Designing an antibody Fv against PqqD

The target is coenzyme PQQ synthesis protein D (PqqD) from Eubacteriales: MQEIINLNTTVGKIYDIDVTDLNGEKVMMNLESGQYFVLNDVGSRIWELIEAPITVNEVINKLLDEYDVDYKSCEEAVIAFLTRMNYAELIKIS

The starting binder, numbered sequentially along each chain: VH: QVQLQQPGADLVRPGVSVKLSCKASGYTFGAYFLNWVKQRPGQGLEWIGMILLDIGLRRLSQKFKDKATLTVDKSSSTAYMQLSSPTSEDSAVYYCARESVGDIYIHYWGQGTLVTVSA VL: DIVLTQSPASLTVSLGQRATISCRASKSLLVYGNNLLEWYQQKPGQPPKLLIYRASNLASGIPARFSGSGSRTDFTLTINPVEADDVATYYCQQNKSSPPTFGGGTKLEIK

Structure prediction before any mutation:
């Protein structure tokens, strides 16, 4: 069936969203919707990497260079995260 | 194949917290959103919350923020939901459920745990 | 929260007839050209089973006699022809806004 985000999809954030530390966790606030997103350091890094347009494959490659994680787990988590962000209208894809 | 294993039933005394388990297999645990859903007997479905462990993204319904606590144990591929201070209103079937690959809809469901809070 | 109103609450049809179930949302479910609404079937003692995702896409392994249509706030699940195995309760679910919410359900019976 129809797949929205794949390795060749270019992603970039729509909003300049503040990330703050709260009780040892990173909190990302969407001021337009009033929603909060709590992220670990990996999630925060992905958000940082998509500041300017970048392919999903490039995001994965950067994370593989920075973290001790296998390719399959990295790909699956990145796609799950970005898919959620896309439907939340926090990123744009092309 | 994706499997989410839940105990079939749990009999609970009022006020005694209970921790429900959901053991996952057949996929990369932590790389997909896992959801918890409540269904009272003969009634509809209510979303409790979700977790994407590897990203650390967590959400909990406002209705359940003081009732439910979601945790995971990645080493055992097991997710947990704790119900605090159970009342008869908490008697329900509780499902764990995983989202599809590449989308945000729920596709895989556990068989559910029937929690009965005795009077 | 987005409220989903299903109608009718119960529906009785003959085998081979067409069943139509409605789901209305209190707010548009359209996001970037996608309607974030799912349809589930649930039989007693079983978990929900996905039928339709994003309003109109048939889930894997689901017979083609199930179809979904609609957009924005008005959605329809159609079962045509109805078979005995379709006796169940049907729920719609929105996935646009947190919390995801479900409709109140529609019970389908065969006369």
């Amino acid at each position: 069936m129809q797949e929205i985000i794949n390795l060749n999809t270019t992603v970039g954030k729509i909003y300049d969203i503040d990330v703050t530390d709260l009780n040892g966790e990173k909190v990302m606030m969407n001021l337009e919707s009033g929603q909060y997103f709590v992220l670990n350091d990996v999630g925060s890094r992905i958000w940082e990497l998509i500041e300017a347009p970048i392919t999903v494959n490039e995001v994965i490659n950067k994370l593989l260079d920075e973290y001790d994680v296998d390719y399959k787990s990295c790909e699956e988590a990145v796609i799950a995260f970005l898919t959620r962000m896309n439907y939340a209208e926090l990123i744009k894809i092309s | 194949q994706v499997q989410l294993q839940q105990p079939g039933a749990d009999l609970v005394r009022p006020g005694v917290s209970v921790k429900l388990s959901c053991k996952a297999s057949g996929y990369t645990f932590g790389a997909y959103f896992l959801n918890w859903v409540k269904q009272r007997p003969g009634q509809g479905l209510e979303w409790i919350g979700m977790i994407l462990l590897d990203i650390g993204l967590r959400r909990l319904s406002q209705k359940f923020k003081d009732k439910a606590t979601l945790t995971v144990d990645k080493s055992s591929s097991t997710a947990y939901m704790q119900l605090s201070s159970p009342t008869s209103e908490d008697s329900a079937v509780y499902y764990c459920a995983r989202e599809s690959v590449g989308d945000i809809y729920i596709h895989y469901w556990g068989q559910g745990t029937l929690v009965t809070v005795s009077a | 929260d987005i409220v989903l109103t299903q109608s009718p609450a119960s529906l009785t049809v003959s085998l081979g007839q067409r069943a139509t179930i409605s789901c209305r949302a209190s707010k548009s479910l359209l996001v970037y050209g996608n309607n974030l609404l799912e349809w589930y079937q649930q039989k007693p003692g079983q978990p929900p089973k996905l039928l339709i995702y994003r309003a109109s896409n048939l889930a894997s392994g689901i017979p083609a006699r199930f179809s979904g249509s609609g957009s924005r706030t008005d959605f329809t699940l159609t079962i045509n022809p109805v078979e005995a195995d379709d006796v169940a309760t049907y729920y719609c679910q929105q996935n646009k806004s947190s919390p995801p919410t479900f409709g109140g359900g529609t019970k389908l019976e065969i006369k």

All structures and binding effects here are model predictions, and experiments might show otherwise.

Q: Is VH A31G, in CDR-H1, predicted to favour binding or disfavour it?

A: It strongly disfavours it. A31 rests against target helix residues E76 and A77, and with glycine no reliable binding pose emerges. Losing the methyl group may leave a gap and loosen the loop.

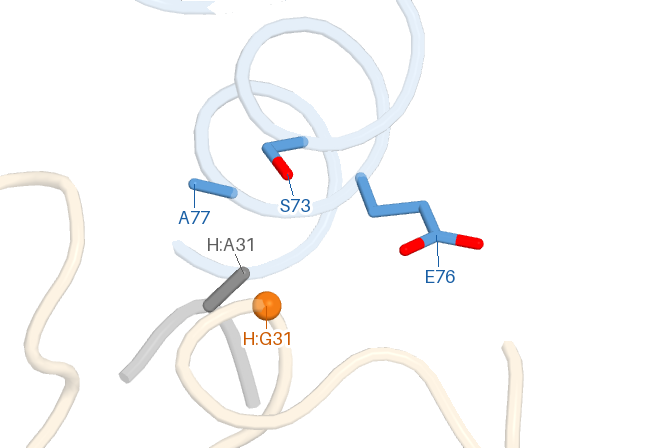
VH A31G near target S73, E76 and A77, with the old side chain gray, the new one orange and target residues blue. In every panel, a dashed line is a polar contact in that particular model; the text follows the consensus of the predictions, so the two can differ.

Q: Weaker or stronger in the model: the binder with VH F33L and VH E99K?

A: Much weaker, with no dependable pose. F33 in CDR-H1 lies against target R84, and E99 in CDR-H3 forms a salt bridge with it. Lysine would bring like charges together, a plausible cause, though neither substitution is tested alone.

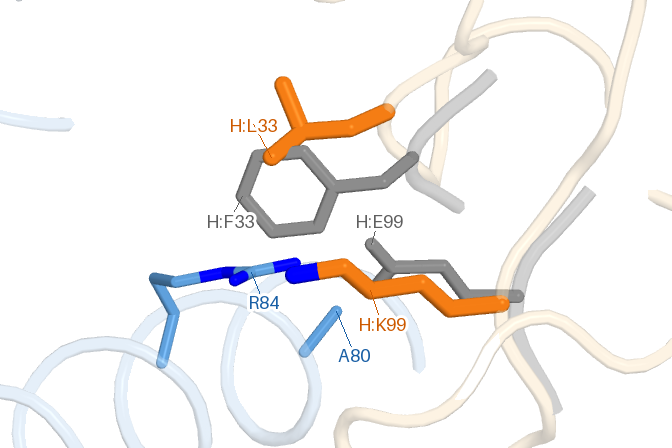
VH F33L and E99K laid onto the earlier design's pose, beside target A80 and R84.

Q: Would VH I104R, in CDR-H3, likely compromise the binder's hold?

A: Yes, severely, and the model settles on no pose. I104 nestles among target T83, R84 and Y87. A long, positive side chain probably fits poorly there, next to another arginine.

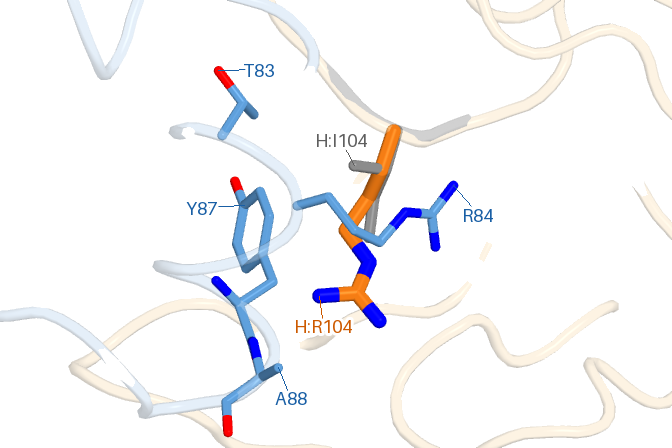
VH I104R laid onto the earlier design's pose, beside target T83, R84 and Y87.

Q: With VH G102L and VL Y53N, is binding predicted to be tighter or looser than for the best design so far?

A: Looser. G102 in CDR-H3 grazes target I4, I79 and T83, while leucine only brushes I4. Framework residue VL 53 loses its faint contact with target M1 and Q2. VH F33 gains target A80, but VH R59 loses its hydrogen bond to target Q35. These small shifts single out neither substitution.

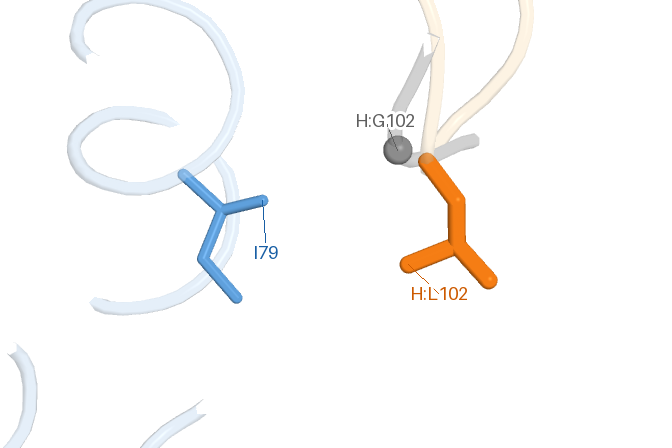
VH G102L near target I79.

Q: Does the model expect VH A31M to favour binding or disfavour it?

A: It disfavours it heavily, leaving no credible pose. Methionine is probably too large for the space alanine occupies against target E76 and A77. Together with the glycine result, this suggests a narrow size range.

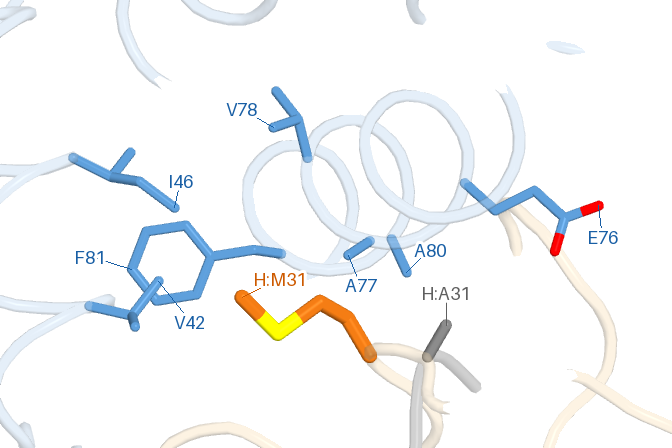
VH A31M amid target residues including E76, A77 and A80.

Q: Is the binder with VL S98I, in CDR-L3, predicted to be weaker or stronger?

A: Stronger, and it becomes the best design so far. Serine only skims target Q35. I98 hydrogen-bonds to Q35 through its backbone and leans on target F37, whose exposed ring suits a nonpolar neighbour. This seems to outweigh the loss of the bond between VH R59 and Q35.

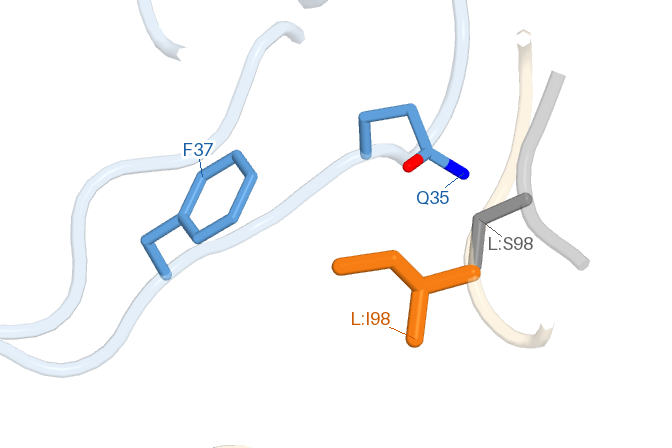
VL S98I beside target Q35 and F37.

Q: Would VH D54G with VH I55F, both in CDR-H2, likely compromise the hold?

A: Yes, the predicted hold loosens. Position 54 stays marginal. F55 keeps isoleucine's contacts with target A77 and F81, adds V42, I46 and V78, and bonds to N40 through its backbone. However, VH F33 and L52 lose target A80, and VH E99 loses its salt bridge to target R84. The pair may gain local packing by displacing the rest of the interface.

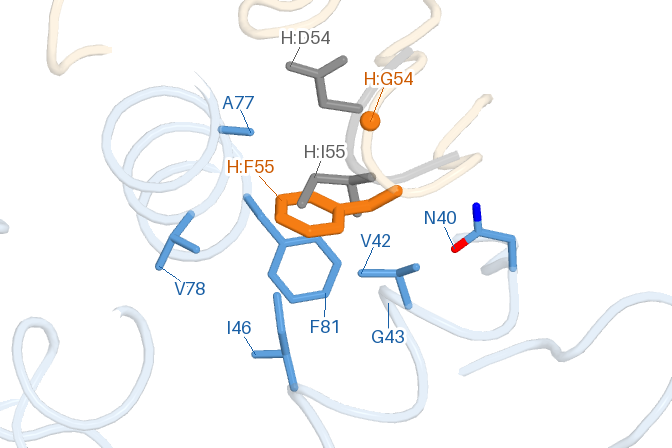
VH I55F and D54G among target N40, V42, I46, A77, V78 and F81.

Q: Should the VH D103Y variant bind more tightly or more loosely than the best design so far?

A: Far more loosely, the model predicts, and it finds no convincing pose. D103 in CDR-H3 is only just within reach of target T83 and Y87, so its contacts do not explain the drop. The ring may disturb the loop carrying VH I104.

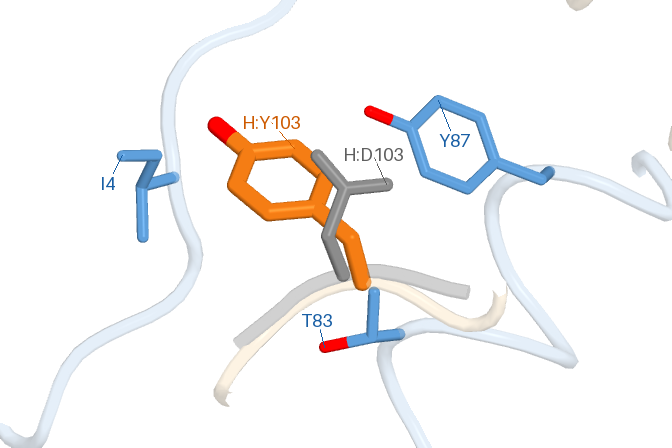
VH D103Y laid onto the earlier design's pose, near target I4, T83 and Y87.

Q: Is VL Y32K, in CDR-L1, expected to favour binding or disfavour it?

A: It favours it, and joins VL S98I in the best design so far. Tyrosine lies against target N86 and E89. Lysine touches target Q2 and N86, and hydrogen-bonds to the N86 side chain and the backbones of N86 and I91. Its flexible, positive tip probably suits this cluster of oxygen atoms. VH I55 and G56 also gain backbone bonds to target G43 and N40, respectively.

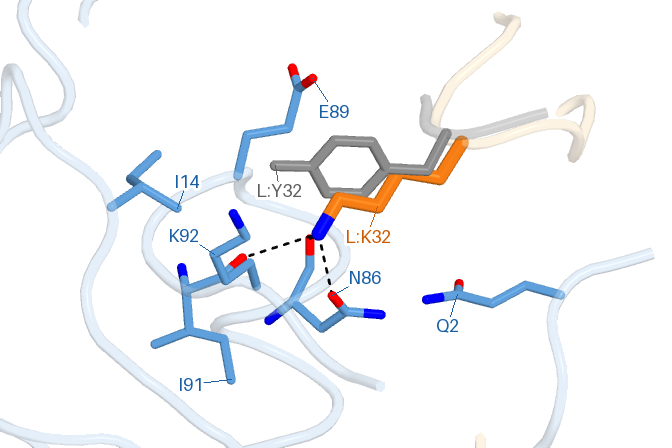
VL Y32K near target Q2, N86, E89 and I91.

Q: Weaker or stronger, as modelled: the binder with VH F33R and VL S97H?

A: Much weaker. H97 in CDR-L3 meets target Q35 more fully than serine does, but R33 largely gives up phenylalanine's contact with target R84. VH M50 also loses R84, and the VH E99 salt bridge breaks. Repulsion between the arginines is a reasonable guess, though the two substitutions are not separated.

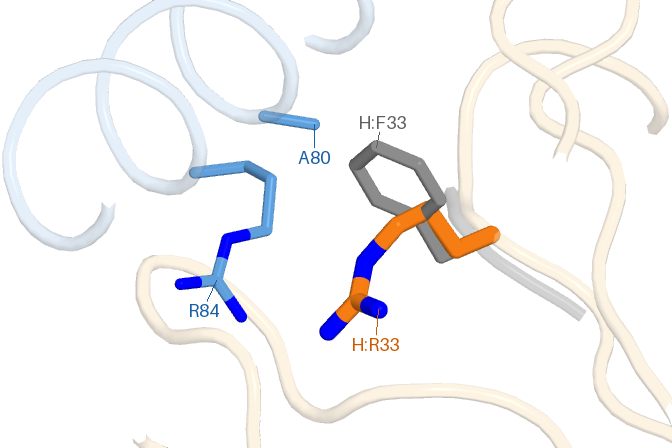
VH F33R beside target A80 and R84.

Q: Would VH G30L, in CDR-H1, likely compromise the hold?

A: Yes, the predicted loss is large. Neither residue touches the target steadily, yet contacts vanish elsewhere, including VH L52 with target A80 and VH G56 with target N40. Glycine may allow a loop shape that leucine cannot adopt.

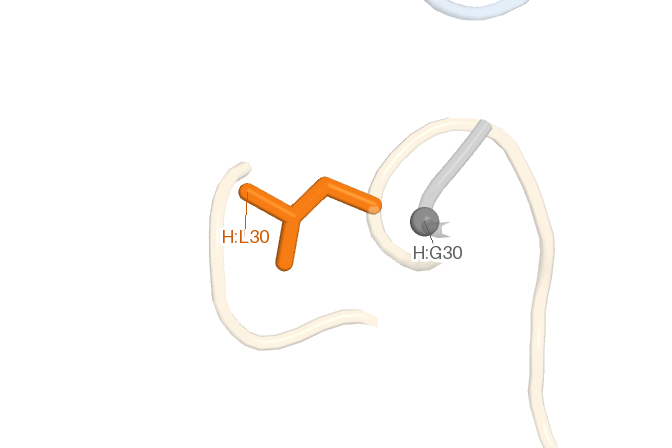
VH G30L, with no target residue close enough to be drawn.

Q: Does the model have the VL V31Y variant binding more tightly or more loosely than the best design so far?

A: More loosely. In CDR-L1, tyrosine keeps valine's contacts with target Y87 and E89 and adds a hydrogen bond to the target N86 backbone. Its neighbour VL K32 loses its bonds to the N86 and I91 backbones, so the ring appears to displace a more useful partner.

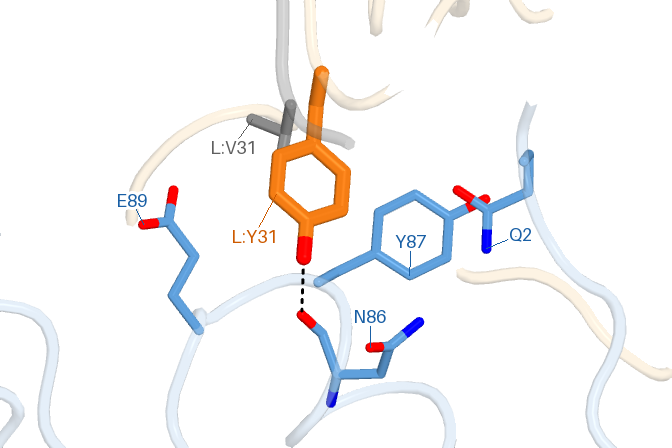
VL V31Y beside target N86, Y87 and E89.

Q: Is VH L57F, in CDR-H2, predicted to favour binding or disfavour it?

A: Neither, it seems, and leucine stays. L57 covers target F37, L39 and F81. Phenylalanine keeps F37 and F81 and trades L39 for R84 and M85, while nearby backbone bonds rearrange. This hydrophobic patch apparently accepts either side chain.

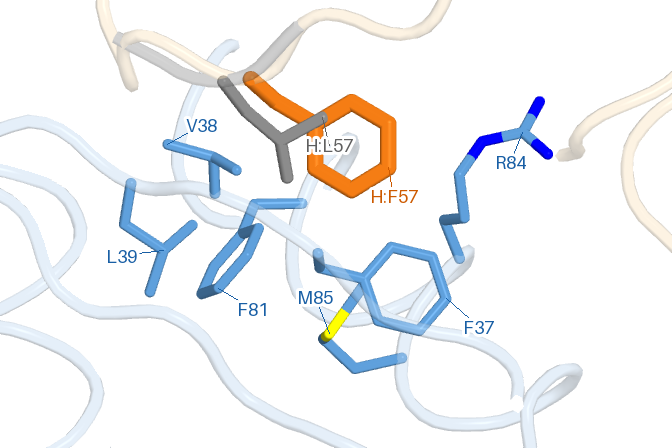
VH L57F among target F37, L39, F81, R84 and M85.

Q: Weaker or stronger by prediction: the binder with VH D54L and VL N34D?

A: Stronger, and both substitutions enter the best design so far. D54 hardly reaches target V42 and A77, whereas leucine settles onto target S73 and A77, a surface of small, uncharged residues. In CDR-L1, D34 keeps asparagine's contact with target Y87 and adds a hydrogen bond, as suits a carboxylate near a hydroxyl. VH D103 gains contact with target I4, and VH I104 a backbone bond to target R84. Either substitution, or both, could be responsible.

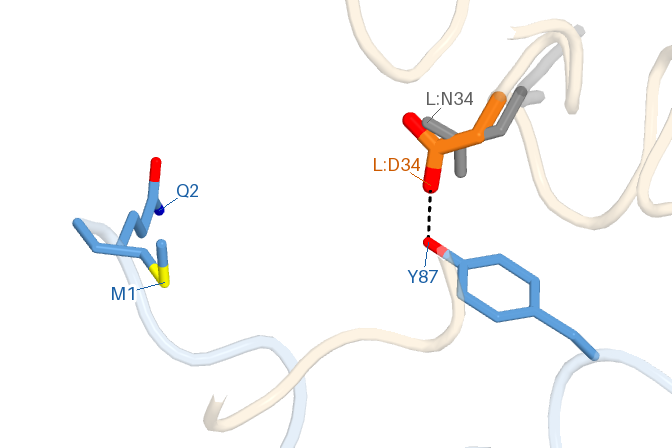
VL N34D near target M1, Q2 and Y87.

Q: Would VH A31S likely compromise the hold?

A: Unlikely; the predicted hold stays about the same, and alanine is kept. Serine preserves the contacts with target E76 and A77 and adds a hydrogen bond to the target S73 backbone, to no clear benefit. Being close to alanine in size, it presumably fits where glycine and methionine do not.

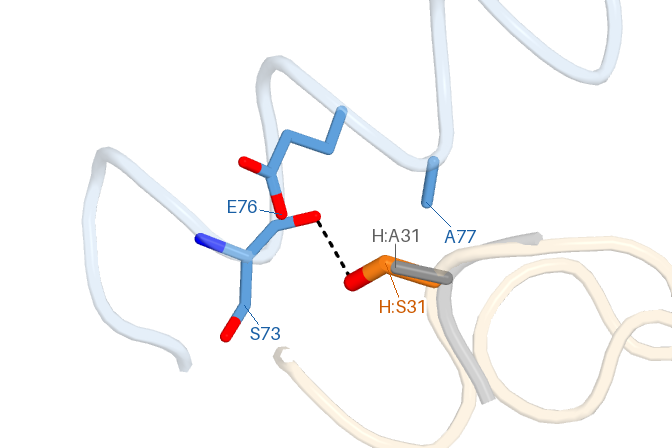
VH A31S beside target S73, E76 and A77.

Q: Is the VH L57G variant expected to bind more tightly or more loosely than the best design so far?

A: More loosely. Glycine scarcely meets target F37, V38 and L39, and no longer reaches F81. VH F33 and I55 find new contacts, but hydrogen bonds from VH Y32 to target E76 and VH G56 to target N40 disappear. Given the phenylalanine result, this position seems to need hydrophobic bulk.

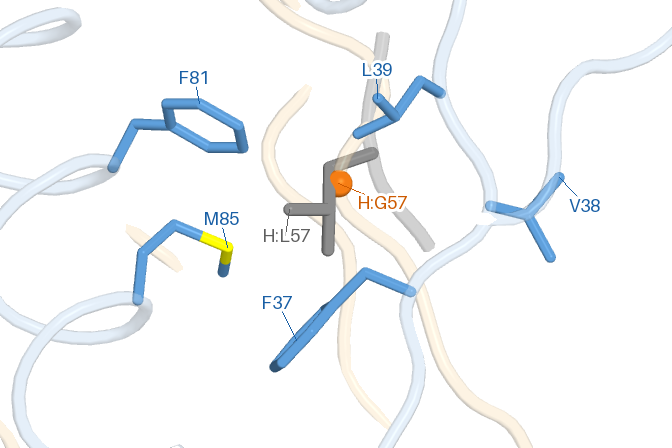
VH L57G near target F37, V38, L39 and F81.

The best design overall carries VH D54L with VL Y32K, N34D and S98I. It has a confidently modelled interface and is predicted to bind far better than the starting design.

Its sequence is: VH: QVQLQQPGADLVRPGVSVKLSCKASGYTFGAYFLNWVKQRPGQGLEWIGMILLLIGLRRLSQKFKDKATLTVDKSSSTAYMQLSSPTSEDSAVYYCARESVGDIYIHYWGQGTLVTVSA VL: DIVLTQSPASLTVSLGQRATISCRASKSLLVKGDNLLEWYQQKPGQPPKLLIYRASNLASGIPARFSGSGSRTDFTLTINPVEADDVATYYCQQNKSIPPTFGGGTKLEIK

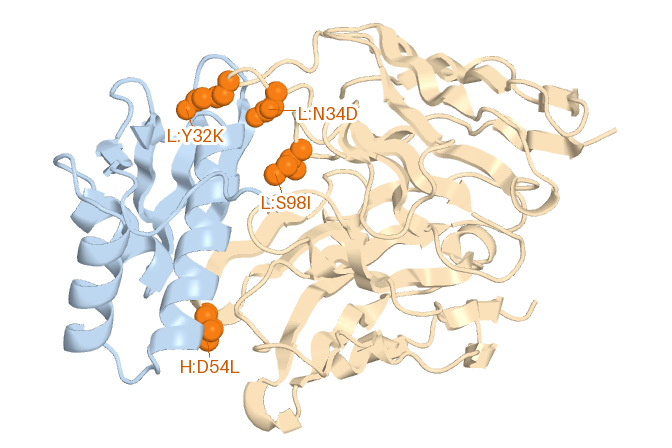
The final complex, with the target pale blue, the binder pale orange and the side chains that differ from the start as orange spheres.

The predictions favour a binder that covers target F37, L39 and F81 with hydrophobic side chains: leucine or phenylalanine at VH 57, with isoleucine at VL 98 against F37. Along the target helix, they favour alanine or serine at VH 31 against E76 and A77, and the best design adds leucine at VH 54. Around target R84, they favour keeping VH F33, the acidic VH E99 and the nonpolar VH I104. Near target N86, Y87 and I91, they favour lysine at VL 32 beside a compact VL V31, with aspartate at VL 34 helpful or at least tolerated.

They argue against positive charge near target R84, against glycine at VH 31 or 57, and against added bulk at VH 30, 31 or 103, even where the original residue makes little contact. New contacts tend not to pay in these models when they cost the R84 salt bridge or a neighbour's hydrogen bonds.